The target is a transcription elongation factor from Bacteroidota, or possibly one domain of it, with the sequence: MIKNQLYKKCLDILNQQLEKYQNEIALVKEALEGENSPSEEDDGGKGEMLNELEKYARYVETTEKTKEQLKRIDVSQEHQVVANGSLVETEKNFFFITVALGKLDIDDNKNYYSISTDAPIYAHLKGKKAGDSFAFNNMNYKIVNVY

The starting design is a 73-residue helical minibinder with the sequence: SILRQIFRGMRPLNASALIVVVELLKRAMKARTGKEKREVIRQAKEEKKKFEKAGDTAAVSALQLIIEYVQSQ

The predicted pose of the binder on its target:
């Protein structure tokens, strides 16, 4: 139940990022089409617009790849051992093991973080289960539950 | 201008195509020597073939415009 809410939140964030970046691309394209641009013959101004187009296109590509990664992860399976698609509850916070989106704004009282299996902390989480402990970045964590 | 020709009225390029088109366009605008121009044309033709196989007609049209631009320099 909570994993479905977290998954949907991750998907919403990625969709919002895609919409934002595609809107930025559209704005730069409109500026490039404008005949009355103050920098029409300014090679520096045209170069900056092309650089912005490339920047936002790369952001779209990265965001699309992250979204595809998320879609390939089955979060409906309940886990007892930390793996991709699991939710790890520690005494301090929750780690949702899917994609790297950082802190999720879903609950004012509980801290949920979306991380991928590439996150440095995951090397310490992988294969652990409820009752296990580990240290990371001078902090001690105890796993309370895995979902 | 070549910028208006590439971006005016054509179907939206997807992100992967846009990255390729913009990178080649920047090189085309900076090319000064015959060698540089030939290299841009060669790579644009190579990318054009890839997008033809993928059925991306917008990318093909944009790359053809870049080729014609460099040839006209």
């Amino acid at each position: 139940m909570i994993k479905n809410q977290l998954y949907k939140k991750c998907l919403d964030i990625l969709n919002q990022q895609l919409e934002k970046y595609q809107n930025e691309i559209a704005l730069v394209k409109e500026a490039l089409e404008g005949e009355n641009s103050p920098s029409e013959e300014d090679d520096g101004g045209k170069g900056e617009m092309l650089n912005e187009l490339e920047k936002y296109a790369r952001y779209v590509e990265t965001t699309e790849k992250t979204k595809e990664q998320l879609k390939r992860i089955d979060v409906s399976q309940e886990h007892q051992v930390v793996a991709n698609g699991s939710l790890v509850e520690t005494e301090k916070n929750f780690f949702f093991i899917t994609v790297a989106l950082g802190k999720l704004d879903i609950d004012d009282n509980k801290n949920y973080y979306s991380i991928s299996t590439d996150a440095p902390i995951y090397a310490h989480l992988k294969g652990k289960k409820a009752g296990d402990s580990f240290a990371f970045n001078n902090m001690n964590y105890k796993i309370v539950n895995v979902y | 201008s070549i910028l208006r020709q590439i971006f005016r009225g054509m179907r939206p390029l997807n992100a992967s195509a846009l990255i390729v088109v913009v990178e080649l366009l920047k090189r085309a605008m900076k090319a000064r020597t015959g060698k540089e121009k030939r290299e841009v044309i060669r790579q644009a033709k190579e990318e054009k073939k890839k997008f033809e196989k993928a059925g991306d007609t917008a990318a093909v049209s944009a790359l053809q415009l870049i080729i014609e631009y460099v040839q006209s320099q």

The site is a largely helical surface on which the target's Ile25, Leu32, Leu50, Leu53, Ala57 and Val60 lie among charged residues, including Lys29, Glu33, Glu54 and Glu61. The binder meets it with its first two helices. Each trial makes one mutation in the best design so far, called the reference, which is initially the starting design. All structures and effects on binding are computed rather than measured, and may be mistaken.

The first trial puts arginine in place of Lys45, a residue in the binder's third helix with no lasting contact with the target. All told, the variant is predicted to bind no differently. Arginine also stays clear of the target, so exchanging one positive side chain for another probably goes unnoticed at the interface. Lys45 is kept.

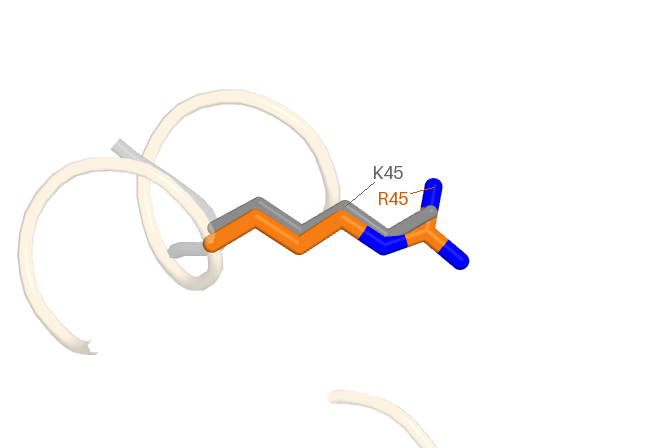
Arginine in place of binder Lys45, with the old side chain gray and the new one orange; target residues, blue in close-ups, are too distant to appear here. These views use one predicted model apiece and draw its polar contacts as dashes; the discussion ignores those that don't recur across predictions.

The second trial places histidine at Arg8, which grazes the target's Glu33 from the binder's first helix. In the prediction, the mutant looks equivalent to the reference, and it is set aside. His8 rests against Glu33 and hydrogen-bonds to it through the binder's backbone, while binder Phe7 loses contact with target Leu50. The gain and loss may offset each other.

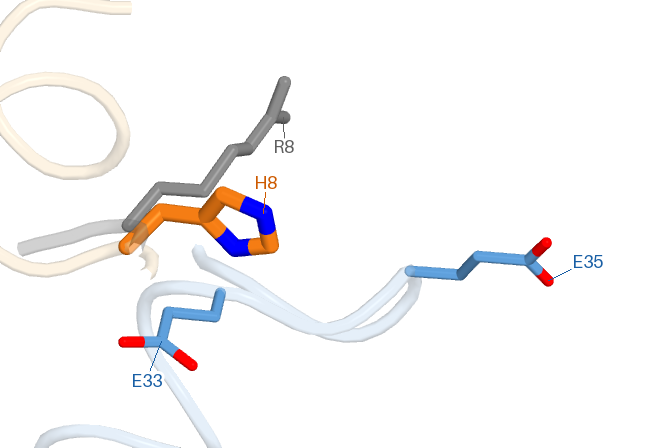
Histidine in place of binder Arg8, shown with target Glu33 and Glu35.

Next comes glutamine in place of Glu23, which lies in the binder's second helix and has no stable partner on the target. This mutation improves predicted affinity, and the variant becomes the reference. Gln23 lies against target Glu54 and forms a hydrogen bond with it, although binder Leu3 parts from target Leu50. The likely explanation is that two carboxylates repel each other, whereas a neutral amide of nearly the same size can approach Glu54 and donate a hydrogen bond.

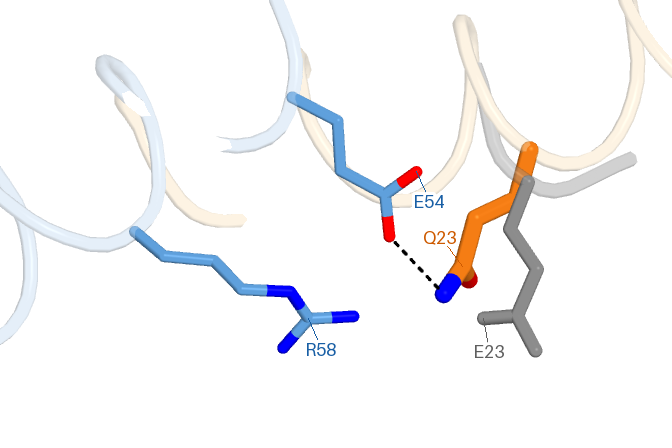
Glutamine in place of binder Glu23, shown with target Glu54 and Arg58.

The fourth trial puts isoleucine in place of Met10, a residue of the binder's first helix that only brushes target Lys29. Engineered into the reference, the mutation preserves computed binding. Ile10 makes no persistent contact with the target, which suggests that methionine's light touch on Lys29 contributes little. The reference is unchanged.

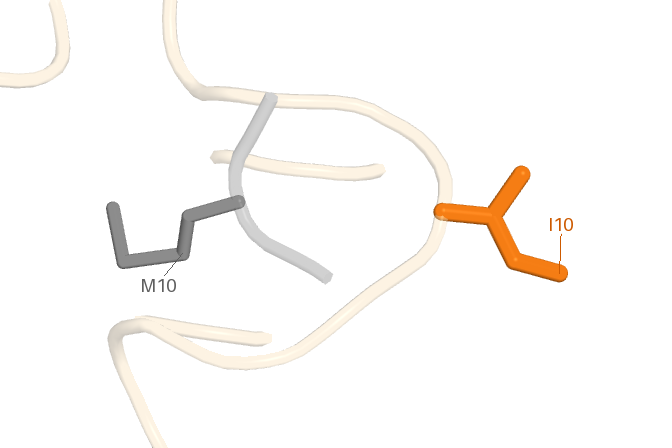
Isoleucine in place of binder Met10, with the old binder laid onto the new pose and no target residue near enough to draw.

The fifth trial tests tryptophan in place of the same Met10, with its marginal contact to target Lys29. The mutation is expected to leave the binder about as able to bind as before, and it is not adopted. The backbone of Trp10 hydrogen-bonds to Lys29 and binder Leu3 regains target Leu50, but binder Arg4 loses a hydrogen bond to the backbone of target Glu33. The large ring seems to redistribute contacts without a net benefit.

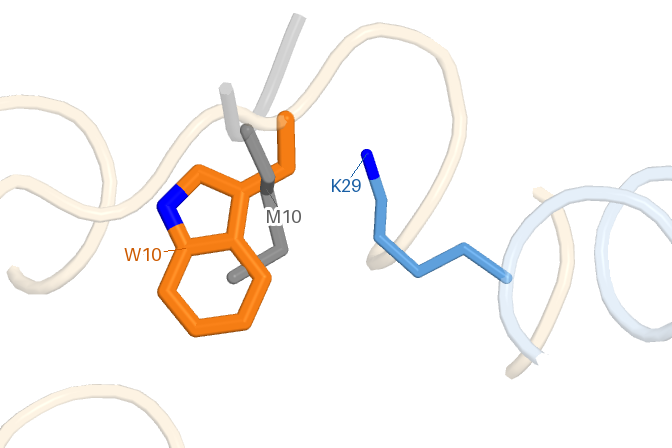
Tryptophan in place of binder Met10, shown with target Lys29.

The sixth trial introduces threonine in place of Arg4, the first-helix residue that hydrogen-bonds to the backbone of target Glu33. Overall, the variant binds much like the reference in the model. Thr4 holds no steady contact, presumably because it is too short to reach, so the arginine's hydrogen bond appears dispensable. With nothing gained, Arg4 stays.

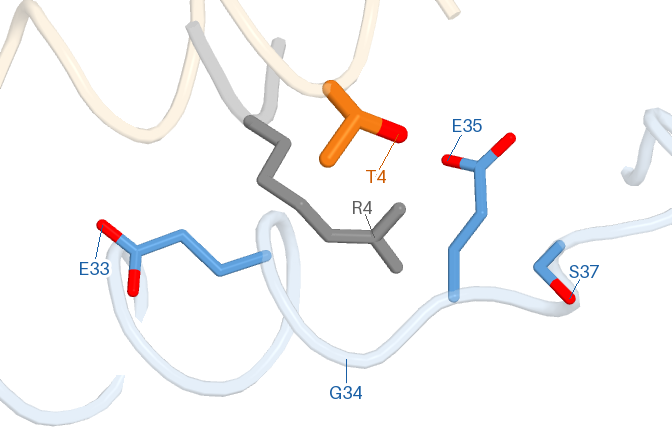
Threonine in place of binder Arg4, shown with target Glu33, Gly34, Glu35 and Ser37.

The seventh trial puts leucine in place of Met10, which in the reference still just reaches target Lys29. The mutant looks like an improvement in predicted binding and becomes the reference, carrying Gln23 with it. The binder shifts on the target, and the backbones of its Leu10, Arg11 and Leu13 now hydrogen-bond to Lys29. Binder Phe7 leaves target Lys29 and Leu50 for Lys46, and binder Arg4 gives up its bond to target Glu33.

Hydrophobicity alone is an unlikely cause, since isoleucine and tryptophan bring no gain, and tryptophan also makes the backbone bond at position 10. Leucine is smaller than tryptophan and better suited to a helix than the beta-branched isoleucine, and its shape may let this whole stretch of backbone settle around the target's lysine.

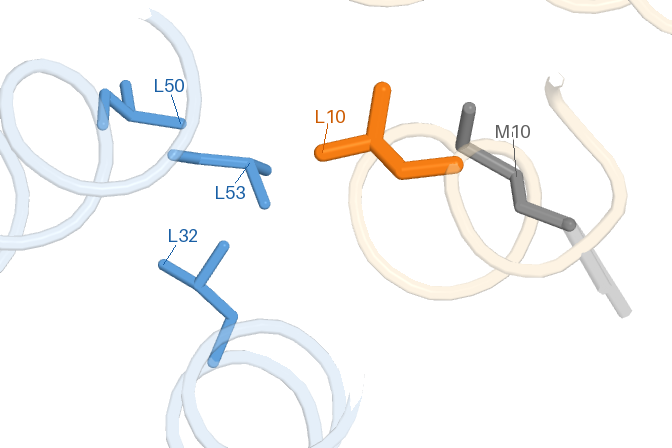
Leucine in place of binder Met10, with the old binder laid onto the new pose, shown with target Leu32, Leu50 and Leu53.

The eighth trial has glutamate in place of Gln64, a residue of the binder's fourth helix that does not engage the target. This mutation leaves predicted affinity as it is and is not retained. Glu64 likewise finds no partner, and its added negative charge is probably too far from the site to matter.

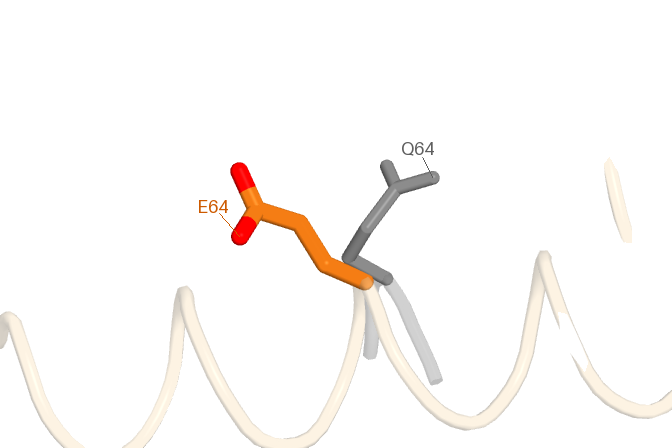
Glutamate in place of binder Gln64, with no target residue near enough to draw.

In the ninth trial, isoleucine stands in place of Leu25, which sits against target Leu50 from the binder's second helix. Introduced into the reference, the mutation maintains modelled binding. The new side chain meets the same Leu50, so this hydrophobic contact seems to accept either branching pattern. The binder keeps Leu25.

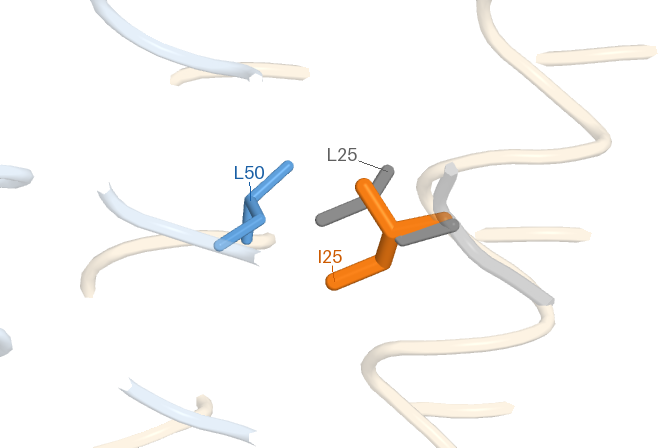
Isoleucine in place of binder Leu25, shown with target Leu50.

The tenth trial puts asparagine in place of Ser1, the binder's N-terminal residue, which skims target Glu41. The variant is predicted to be just as capable of binding, and Ser1 remains. Asn1 makes an equally faint contact with target Pro38, as might be expected of a chain end that contributes little to the interface.

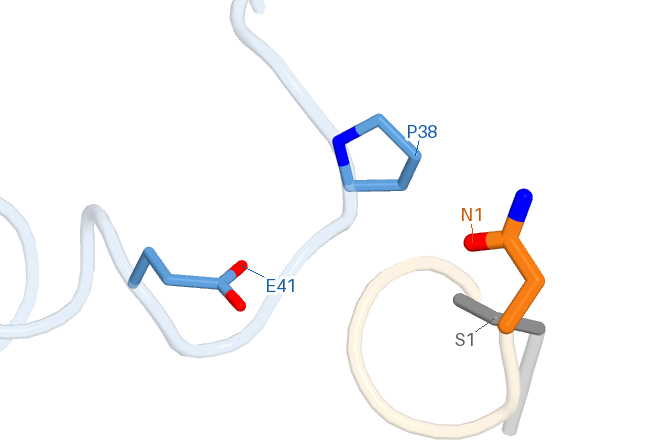
Asparagine in place of binder Ser1, shown with target Pro38 and Glu41.

The eleventh trial tests glutamine in place of Arg11, a first-helix residue that forms a salt bridge with target Glu33 and bonds through its backbone to target Lys29. On balance, computed binding is no different. Gln11 keeps the backbone bond, lies against Lys29 and Glu33, and hydrogen-bonds to the target's Glu30 and Glu33. These neutral polar contacts plausibly compensate for the salt bridge without surpassing it, and Arg11 is kept.

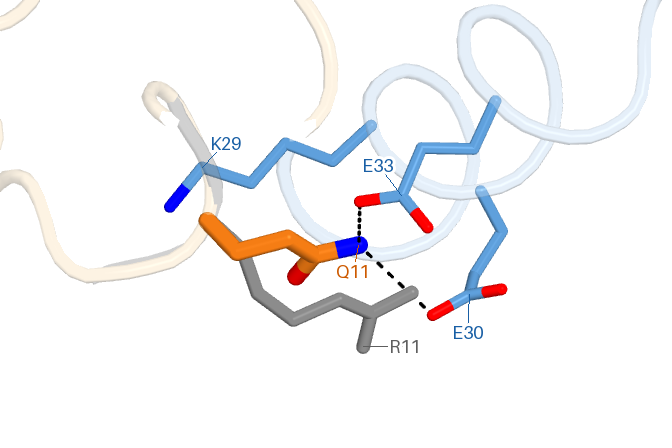
Glutamine in place of binder Arg11, shown with target Lys29, Glu30 and Glu33.

The twelfth trial puts lysine in place of Gln23, which touches and hydrogen-bonds to target Glu54. The mutant looks level with the reference in predicted binding, so Gln23 stays. Despite its complementary charge, Lys23 makes only glancing contact with Glu54. Because the hydrogen bond is lost without evident cost, the advantage of glutamine over the original glutamate may owe more to removing a negative charge than to that bond.

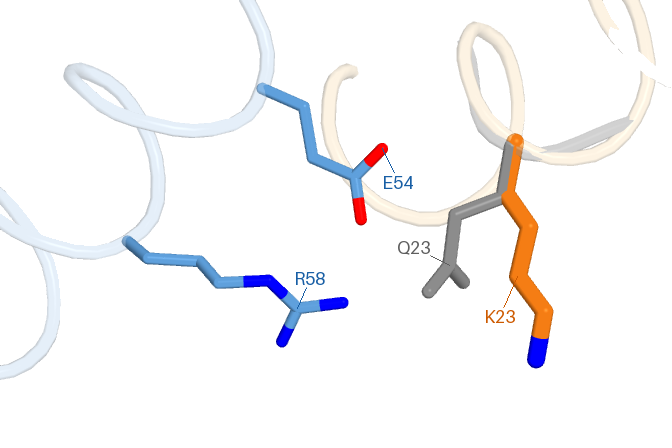
Lysine in place of binder Gln23, shown with target Glu54 and Arg58.

The thirteenth trial has alanine in place of Leu3, which now leans on target Glu41 from the start of the binder's first helix. The mutation leaves expected affinity essentially unchanged and is not carried forward. Ala3 has no regular contact with the target, suggesting that a leucine against this charged edge of the site adds little.

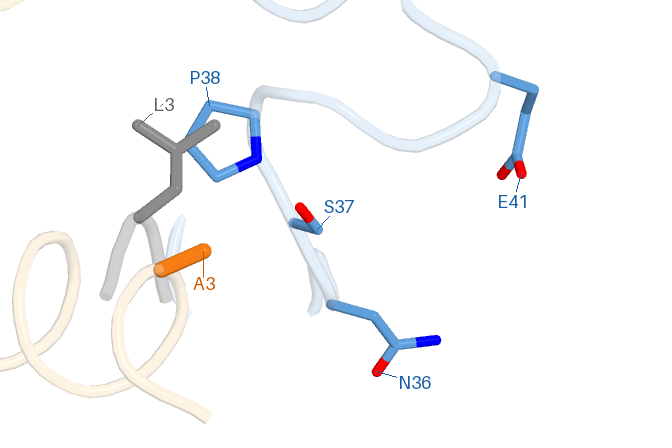
Alanine in place of binder Leu3, shown with target Asn36, Ser37, Pro38 and Glu41.

The fourteenth trial puts glutamine in place of Arg4, which in the current reference rests on Asn36 in a target loop. Built into that reference, the mutation preserves predicted binding. Gln4 only brushes target Leu32 and Glu33, while binder Met29 comes to lie against target Asp42 and Leu50. As with threonine, the result suggests that position 4 does not need arginine, but the reference is unchanged.

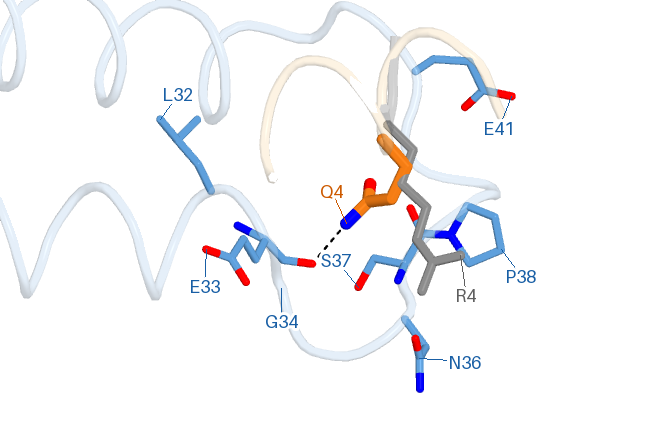
Glutamine in place of binder Arg4, shown with target residues including Leu32, Glu33 and Asn36.

The fifteenth trial introduces arginine in place of Val22, which contacts target Leu50 and Leu53 from the binder's second helix. The mutation is predicted to leave the binder far less able to bind, and Val22 is kept. No reliable arrangement of the complex emerges, so the arginine's contacts cannot be described. A long, charged side chain probably finds neither room nor a polar partner where the compact valine meets the leucines.

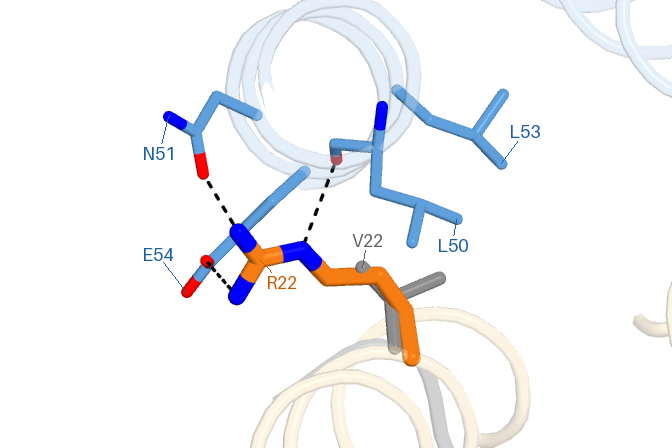
Arginine in place of binder Val22, shown with target Leu50, Asn51, Leu53 and Glu54.

The sixteenth trial puts glutamine in place of Ala15, which lies against target Ala57 and Val60 at the start of the binder's second helix. All told, the variant is predicted to bind more weakly, and Ala15 stays. Gln15 retains both contacts and adds target Glu61, so lost contacts at this position do not explain the result. The larger amide may crowd a close approach between helices, or become partly buried without a hydrogen-bonding partner.

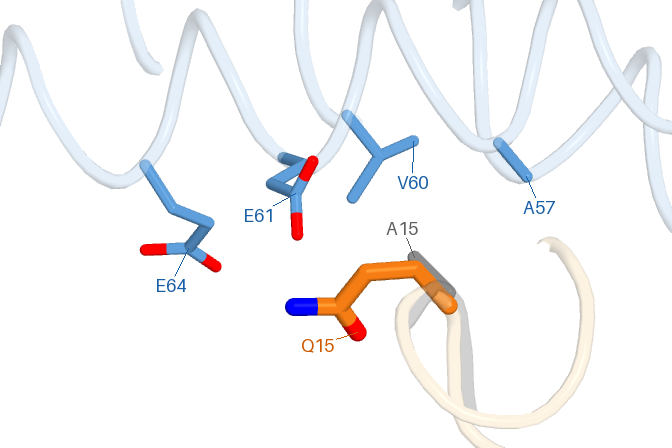
Glutamine in place of binder Ala15, shown with target Ala57, Val60, Glu61 and Glu64.

The best design of the series carries leucine in place of Met10 and glutamine in place of Glu23, and its predicted binding is far better than that of the starting design. Its sequence is: SILRQIFRGLRPLNASALIVVVQLLKRAMKARTGKEKREVIRQAKEEKKKFEKAGDTAAVSALQLIIEYVQSQ

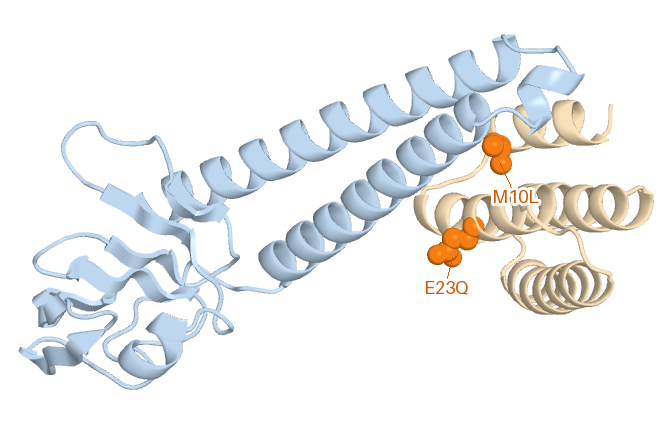
The whole final complex, with the target pale blue, the binder pale orange, and the side chains of binder Leu10 and Gln23 as orange spheres.

Against this target, the predictions favor a binder whose second helix presents a closely fitting hydrophobic face. Binder Ala15, Leu18 and Ile19 gather around target Ala57, while binder Val22 and Leu25 cover target Leu50, with Leu18 and Val22 also reaching target Leu53. Position 15 appears to need a small side chain and position 22 a compact nonpolar one, whereas position 25 accepts leucine or isoleucine. Beside this face, binder Lys26 forms a salt bridge with target Glu54 and a hydrogen bond with target Asn51, and position 23 does better with glutamine or lysine than with glutamate. In the first helix, leucine is favored at position 10, in a pose where the nearby backbone engages target Lys29 and binder Phe7 rests on target Leu32 and Lys46. The roles of binder Phe7, Leu18, Ile19 and Lys26 are inferred from contacts alone, since no trial varies them.

Binder positions 1, 3, 4, 8, 11, 45 and 64 tolerate the mutations tried, and additional contacts do not by themselves imply tighter predicted binding. What the predictions disfavor is a negative charge facing target Glu54, a larger polar side chain at binder position 15 and, most strongly, a long charged one at position 22.